Mutating a nanobody against a RidA family protein

The target was a RidA family protein from Actinomycetes: MTITHINASAGATLTPAVVVGDLVYTAGQVGIDPTTGATPDDFAAEVELALEALESVLADAGSDLSSIVKASCFVTDISLVPVFNEVYRARIPEPRPARSTIEARLVPPYRFEIEVVARVRTATERRP

The starting nanobody, numbered sequentially rather than by an antibody scheme, was: EVQLVESGGGLVQPGGSLRLSCTTSTSISLFQRTGWYRQAPGKQRELVASIQFTGRRYYADSMKGRFTISRDNARNTVFLEMNNLTTEDTAVYYCNAILLNPGLTRESYWGQGTQVTVSS

Predicted structure:
Amino acid sequence: MTITHINASAGATLTPAVVVGDLVYTAGQVGIDPTTGATPDDFAAEVELALEALESVLADAGSDLSSIVKASCFVTDISLVPVFNEVYRARIPEPRPARSTIEARLVPPYRFEIEVVARVRTATERRP
Amino acid sequence: EVQLVESGGGLVQPGGSLRLSCTTSTSISLFQRTGWYRQAPGKQRELVASIQFTGRRYYADSMKGRFTISRDNARNTVFLEMNNLTTEDTAVYYCNAILLNPGLTRESYWGQGTQVTVSS
């Protein structure tokens, strides 16, 4: 079974995505505005940016948001989950992946982090 | 103090390619974000490409498909591969790095810039 490190850098602490066979394992993604480098005050906007970052990392690994099989989601405050769910349902298409959501201290200033396992799409595979 | 030194700029013909390098005095693994900006005469500085500590790469729309950002942590270097250059890519290119301090204070560091000139 082949292991491929996507966008690996020599001496890096982590790899953005690792492909094992046809499965993609991503590093955790957080909400950073790519133009300013800041995390927005609006929590929904933070989640949007994290999902955009996730989509970009998956694309580099030959995958996409519709190919996620498991999502591991972290919030700093469980009361944020309803807003997270609203953004998540708008961006993650049905049928949605298996998911866990927990409350945890995250690297400041982030209130949300997501990592996923997804399937690599093959050139011969058709989607309905 | 963190220092960023760009290299690899120069004169190139339209359709040509260049590789820019930015070497940091501090381990690049400590930065939340590293990237490239450019500024053409009379224009505002604009983001070209960046890499976040999470591995997310970002490209401004006009650079997609033509430019590739990468890094080599062992050499403390961030690269920008520029292909299919046009005269509109003529600018001073700046390396940028952002360190997130305890207490959520961001420290932004800039290099002195390297000139890229695309001309016949």

All structures and outcomes here were computed, and none was measured.

The first trial was T54N, in the binder's CDR2, and the predicted call was worse. The starting design, which served as the template, had no reliable docked position. Replacing threonine's hydroxyl and methyl with an amide did not supply one, so no contacts could explain the result.

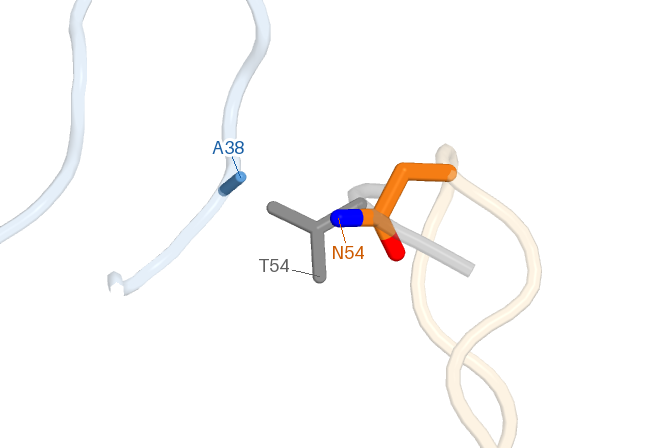
T54N near target A38, with the old binder overlaid on the new pose, the old side chain gray, the new one orange and the target blue. Only one of the repeated predictions is pictured each time, with dashes for its possible hydrogen bonds; the discussion ignores those that don't recur across predictions.

Relative to the template, Y58I seemed to disfavor complex formation in the model. It exchanged a CDR2 aromatic ring for a branched aliphatic group, and the binder's placement stayed uncertain.

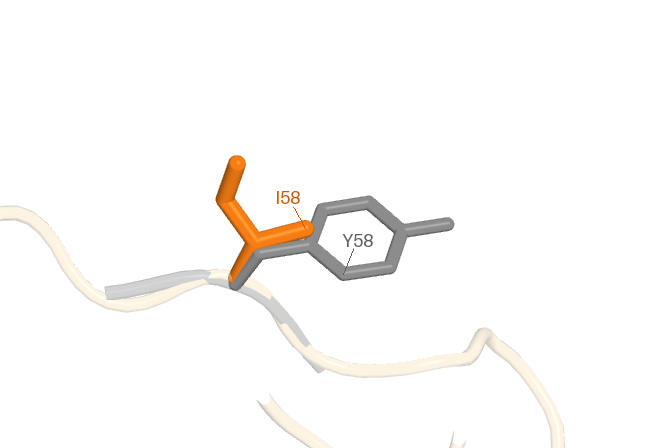
Y58I, with the old binder overlaid on the new pose and no target residue close enough to draw.

Next came F53L+Y58H, which was predicted to hurt binding. Two CDR2 aromatics shrank at once, with no dependable pose, so neither mutation could be blamed alone.

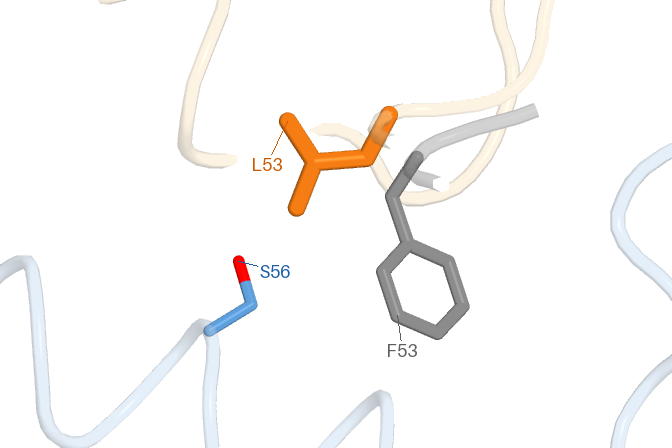
F53L near target S56, with the old binder overlaid on the new pose.

For G55A, the predicted outcome was a loss of affinity. Adding a methyl restricts the backbone angles available to glycine, which may have mattered in this CDR2 loop, though there was no settled pose to check.

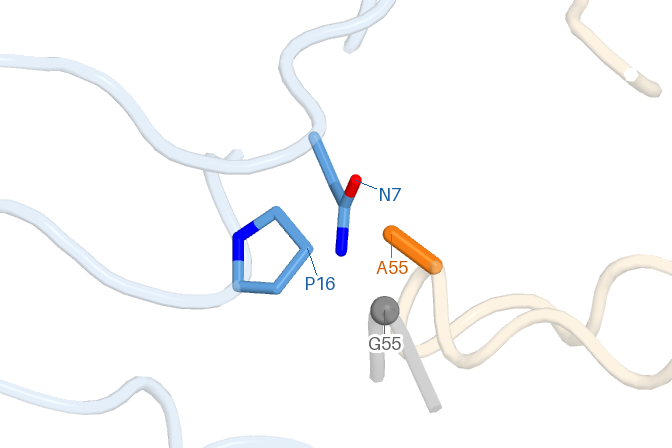
G55A with target N7 and P16.

The predicted call on G55D was worse. Aspartate brought a negative charge and again no trustworthy pose. Both replacements were consistent with a need for glycine's small size or flexibility.

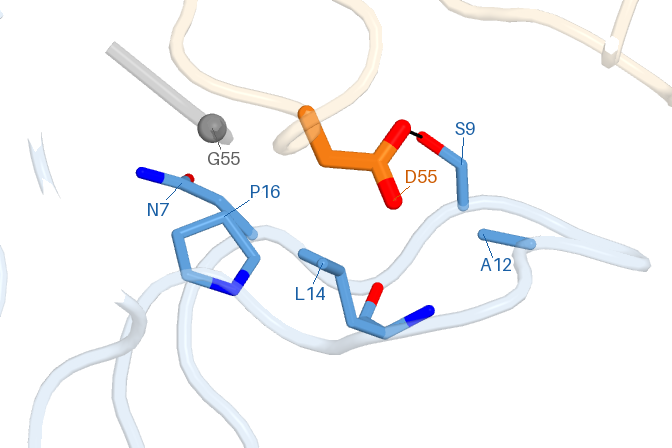
G55D with target N7, S9, A12, L14 and P16.

Compared with the template, R57S appeared to make the modelled complex less favorable. CDR2 lost a long, positively charged side chain, but the docking was too uncertain to say why that mattered.

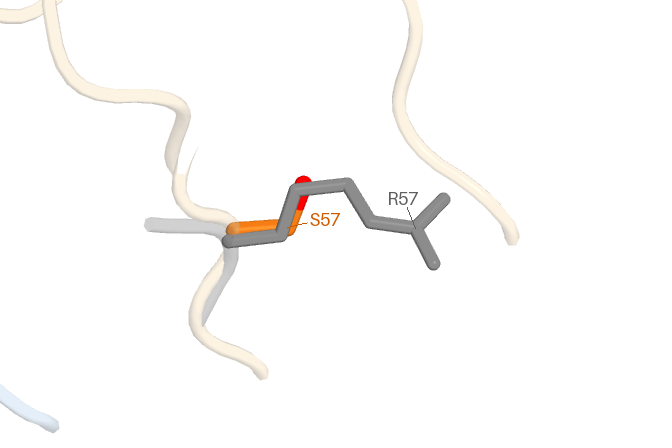
R57S, with the old binder overlaid on the new pose and no target residue within drawing range.

Then came I98L, in CDR3, which was expected to weaken binding. It only moved a branch along a hydrophobic side chain, and the still unresolved interface offered no explanation.

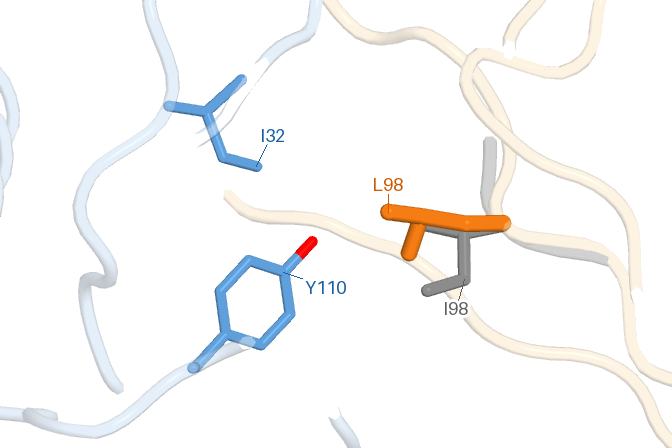
I98L near target I32 and Y110, with the old binder overlaid on the new pose.

With T54L, the prediction was lower affinity. This CDR2 position became larger and wholly nonpolar, and the binder remained without a convincing placement.

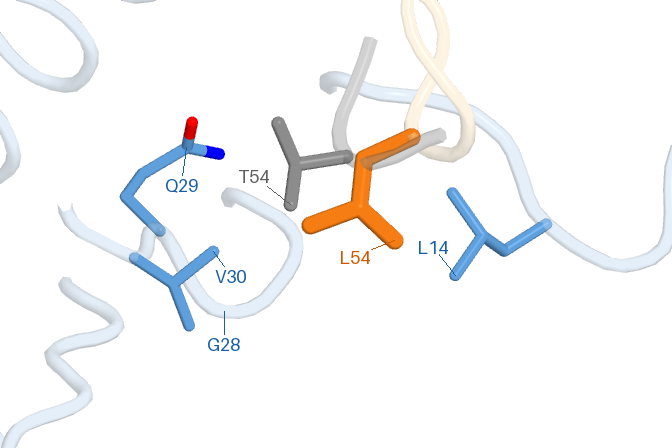
T54L with target L14, G28, Q29 and V30.

For L104F, in CDR3, the predicted call was better. A credible pose emerged, with the new phenylalanine resting against target P108. Aromatic faces pack well on proline rings, which may have helped settle the binder. This design became the template.

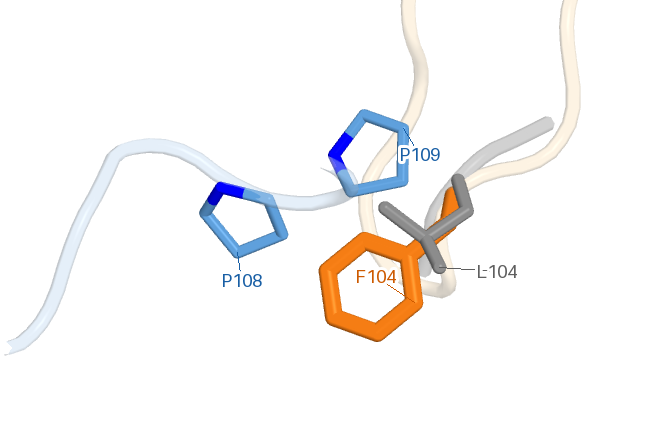
L104F with target P108 and P109.

Against the new template, T54N seemed to disfavor the modelled complex strongly. Binder T54 had both hydrogen-bonded to target Q29 and packed against it, and with asparagine the pose became unreliable. Threonine's compact pairing of polar and nonpolar groups probably suited this spot.

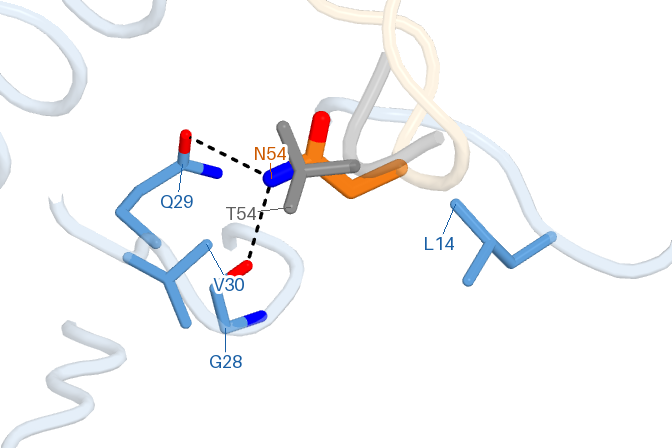
T54N with target L14, G28, Q29 and V30.

The next mutation, Y58M, was predicted to hurt binding badly. The tyrosine had lain against target P34 and T35, and methionine left no dependable pose. A flexible chain may have been a poor substitute for a rigid, flat ring on that loop.

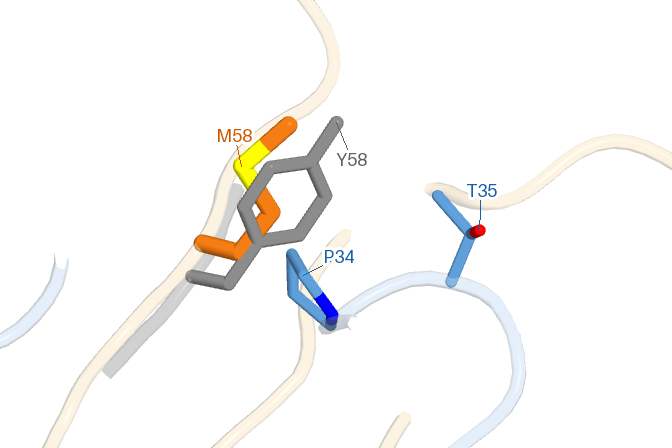
Y58M with target P34 and T35.

For T54S, the computed outcome was a large loss of affinity, and the pose again became uncertain. Serine kept a hydroxyl that could in principle bond to target Q29, so the missing methyl probably mattered, whether for packing or for orienting that hydroxyl.

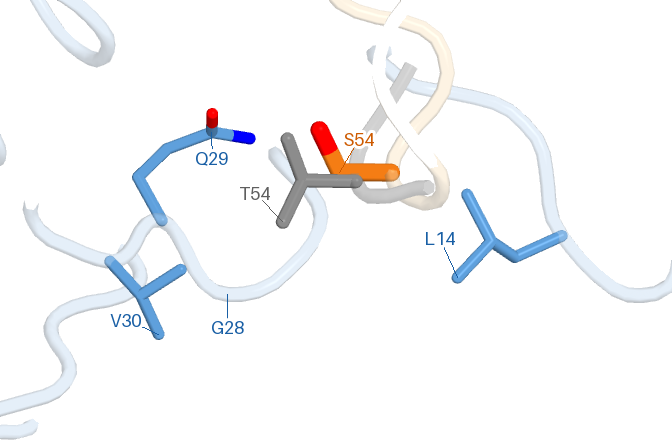
T54S with target L14, G28, Q29 and V30, the variant overlaid on the template's pose.

The predicted call on R33A, in CDR1, was far better. The arginine had hydrogen-bonded to the backbone of target P34, whereas alanine made no persistent contact. Elsewhere, the backbone of binder framework residue R71 gained a hydrogen bond to target S9. The bulky, charged arginine may have cost more than its bond was worth, and removing it perhaps let the binder seat more closely. The template now carried R33A+L104F.

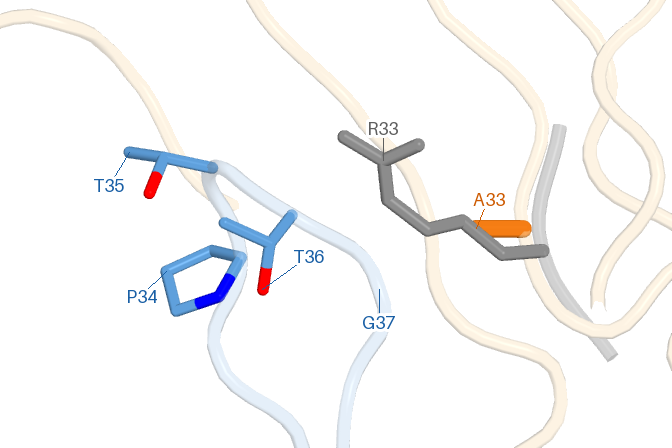
R33A with target P34, T35, T36 and G37.

Relative to this template, T54N appeared to disfavor the computed complex. This time the pose held: asparagine kept a hydrogen bond to target Q29 and added one to the backbone of target G28. However, the packing on Q29 disappeared, as did that of binder R56 on target S56. The extra hydrogen bond apparently could not make up for the poorer fit.

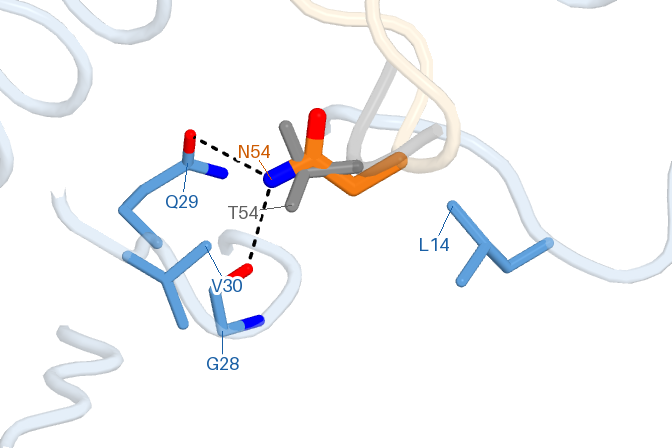
T54N beside target L14, G28, Q29 and V30.

Then came R56Y+F104G, which was predicted to help binding. In CDR2, R56 had packed against A53, S56 and V57 on a target helix, and tyrosine kept the first two contacts. Its uncharged ring may have suited those small side chains. In CDR3, glycine gave up the packing on target P108 and only grazed P108 and P109. Meanwhile, binder L100 gained packing on target Y110, and binder N73 gained a hydrogen bond to target S9. Neither mutation was tried alone, so the credit could not be divided, but F104 was evidently dispensable in this setting. Both were carried forward.

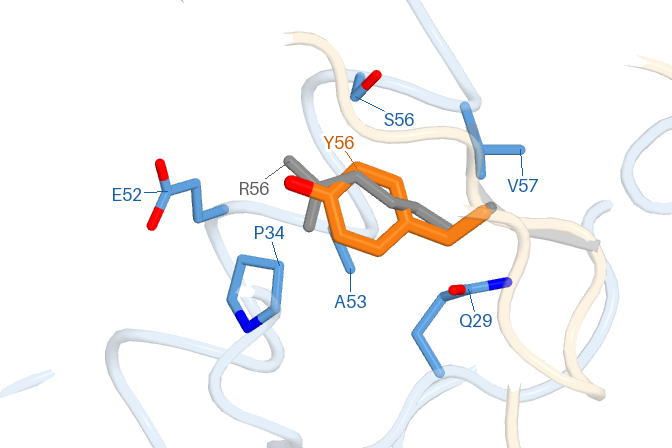
R56Y with target Q29, P34, E52, A53, S56 and V57.

With T54I, the predicted outcome was a steep loss of affinity. Isoleucine kept threonine's branching but had no hydroxyl to bond with target Q29, and no reliable pose remained. Together with the serine, asparagine and leucine results, this suggested that the site needed threonine's shape as well as its polarity.

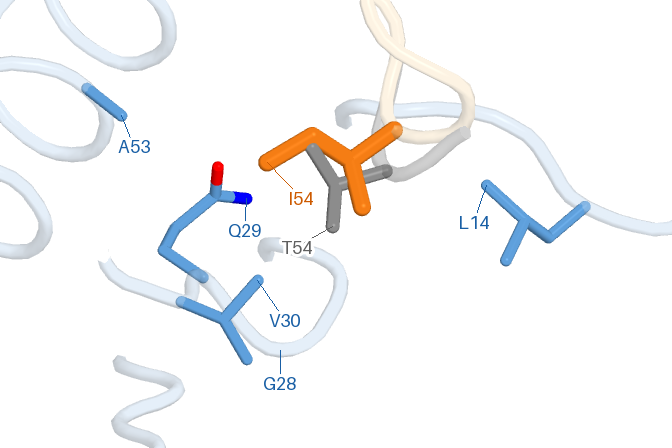
T54I with target L14, G28, Q29, V30 and A53.

For Y58I on this template, the predicted call was far worse. Isoleucine still packed on target P34, and binder Y56 even gained contact with target V57. But binder L47 lost its packing on target T35, binder Q52 its hydrogen bond to the target I32 backbone, and binder N73 its bond to target S9. The tyrosine ring may have held the binder at an angle that supported those other contacts.

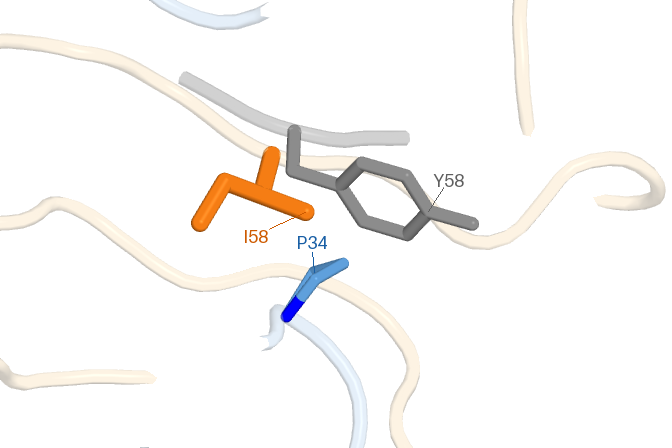
Y58I with target P34.

The best design overall was the template produced by R56Y+F104G, which differed from the start by R33A+R56Y+L104G. It had a confidently modelled interface and was predicted to bind far better than the starting nanobody.

Its sequence was: EVQLVESGGGLVQPGGSLRLSCTTSTSISLFQATGWYRQAPGKQRELVASIQFTGYRYYADSMKGRFTISRDNARNTVFLEMNNLTTEDTAVYYCNAILLNPGGTRESYWGQGTQVTVSS

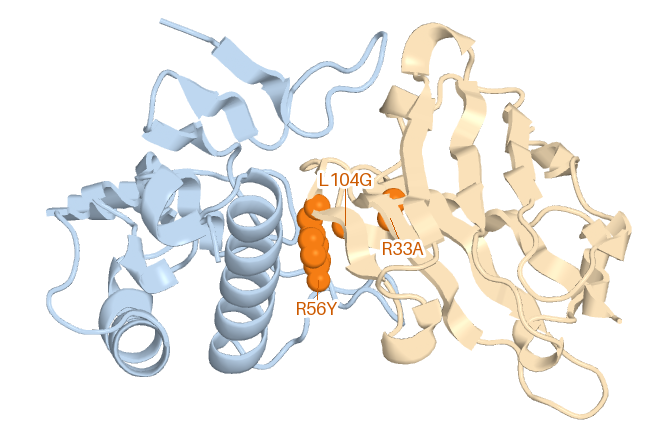
The final complex, with the target pale blue, the binder pale orange and the side chains that differ from the start as orange spheres.

The predictions favored a binder that used CDR2 to engage the target's loop from Q29 to T35. The clearest preferences were threonine at binder position 54, bonding to and packing on target Q29, and tyrosine at 58, lying on target P34. Between them, binder Y56 met the helix at target A53 and S56, although its benefit was seen only together with G104. Binder F53 packed on target V30, I32 and Y110, and binder R57 bonded to target N7. These two, along with G55 and I98, were mutated only before a reliable pose existed, so the case for keeping them was weaker.

Other modelled contacts were never tested by mutation. Binder Q32 and Q52 packed on target I32 and bonded to target Y110 and the I32 backbone, respectively. In CDR3, L100 covered target P109 and Y110, while R106 lay against target G37 and A38. The framework also took part, with Y37 and L47 at target P34 and T35, and R71, N73 and A74 along target S9 to A12, partly through backbone hydrogen bonds.

On these predictions, the things to avoid were arginine at binder position 33, where small alanine did much better, any of the tested replacements for T54, and aliphatic side chains at 58. Overall fit appeared to matter more than any added hydrogen bond.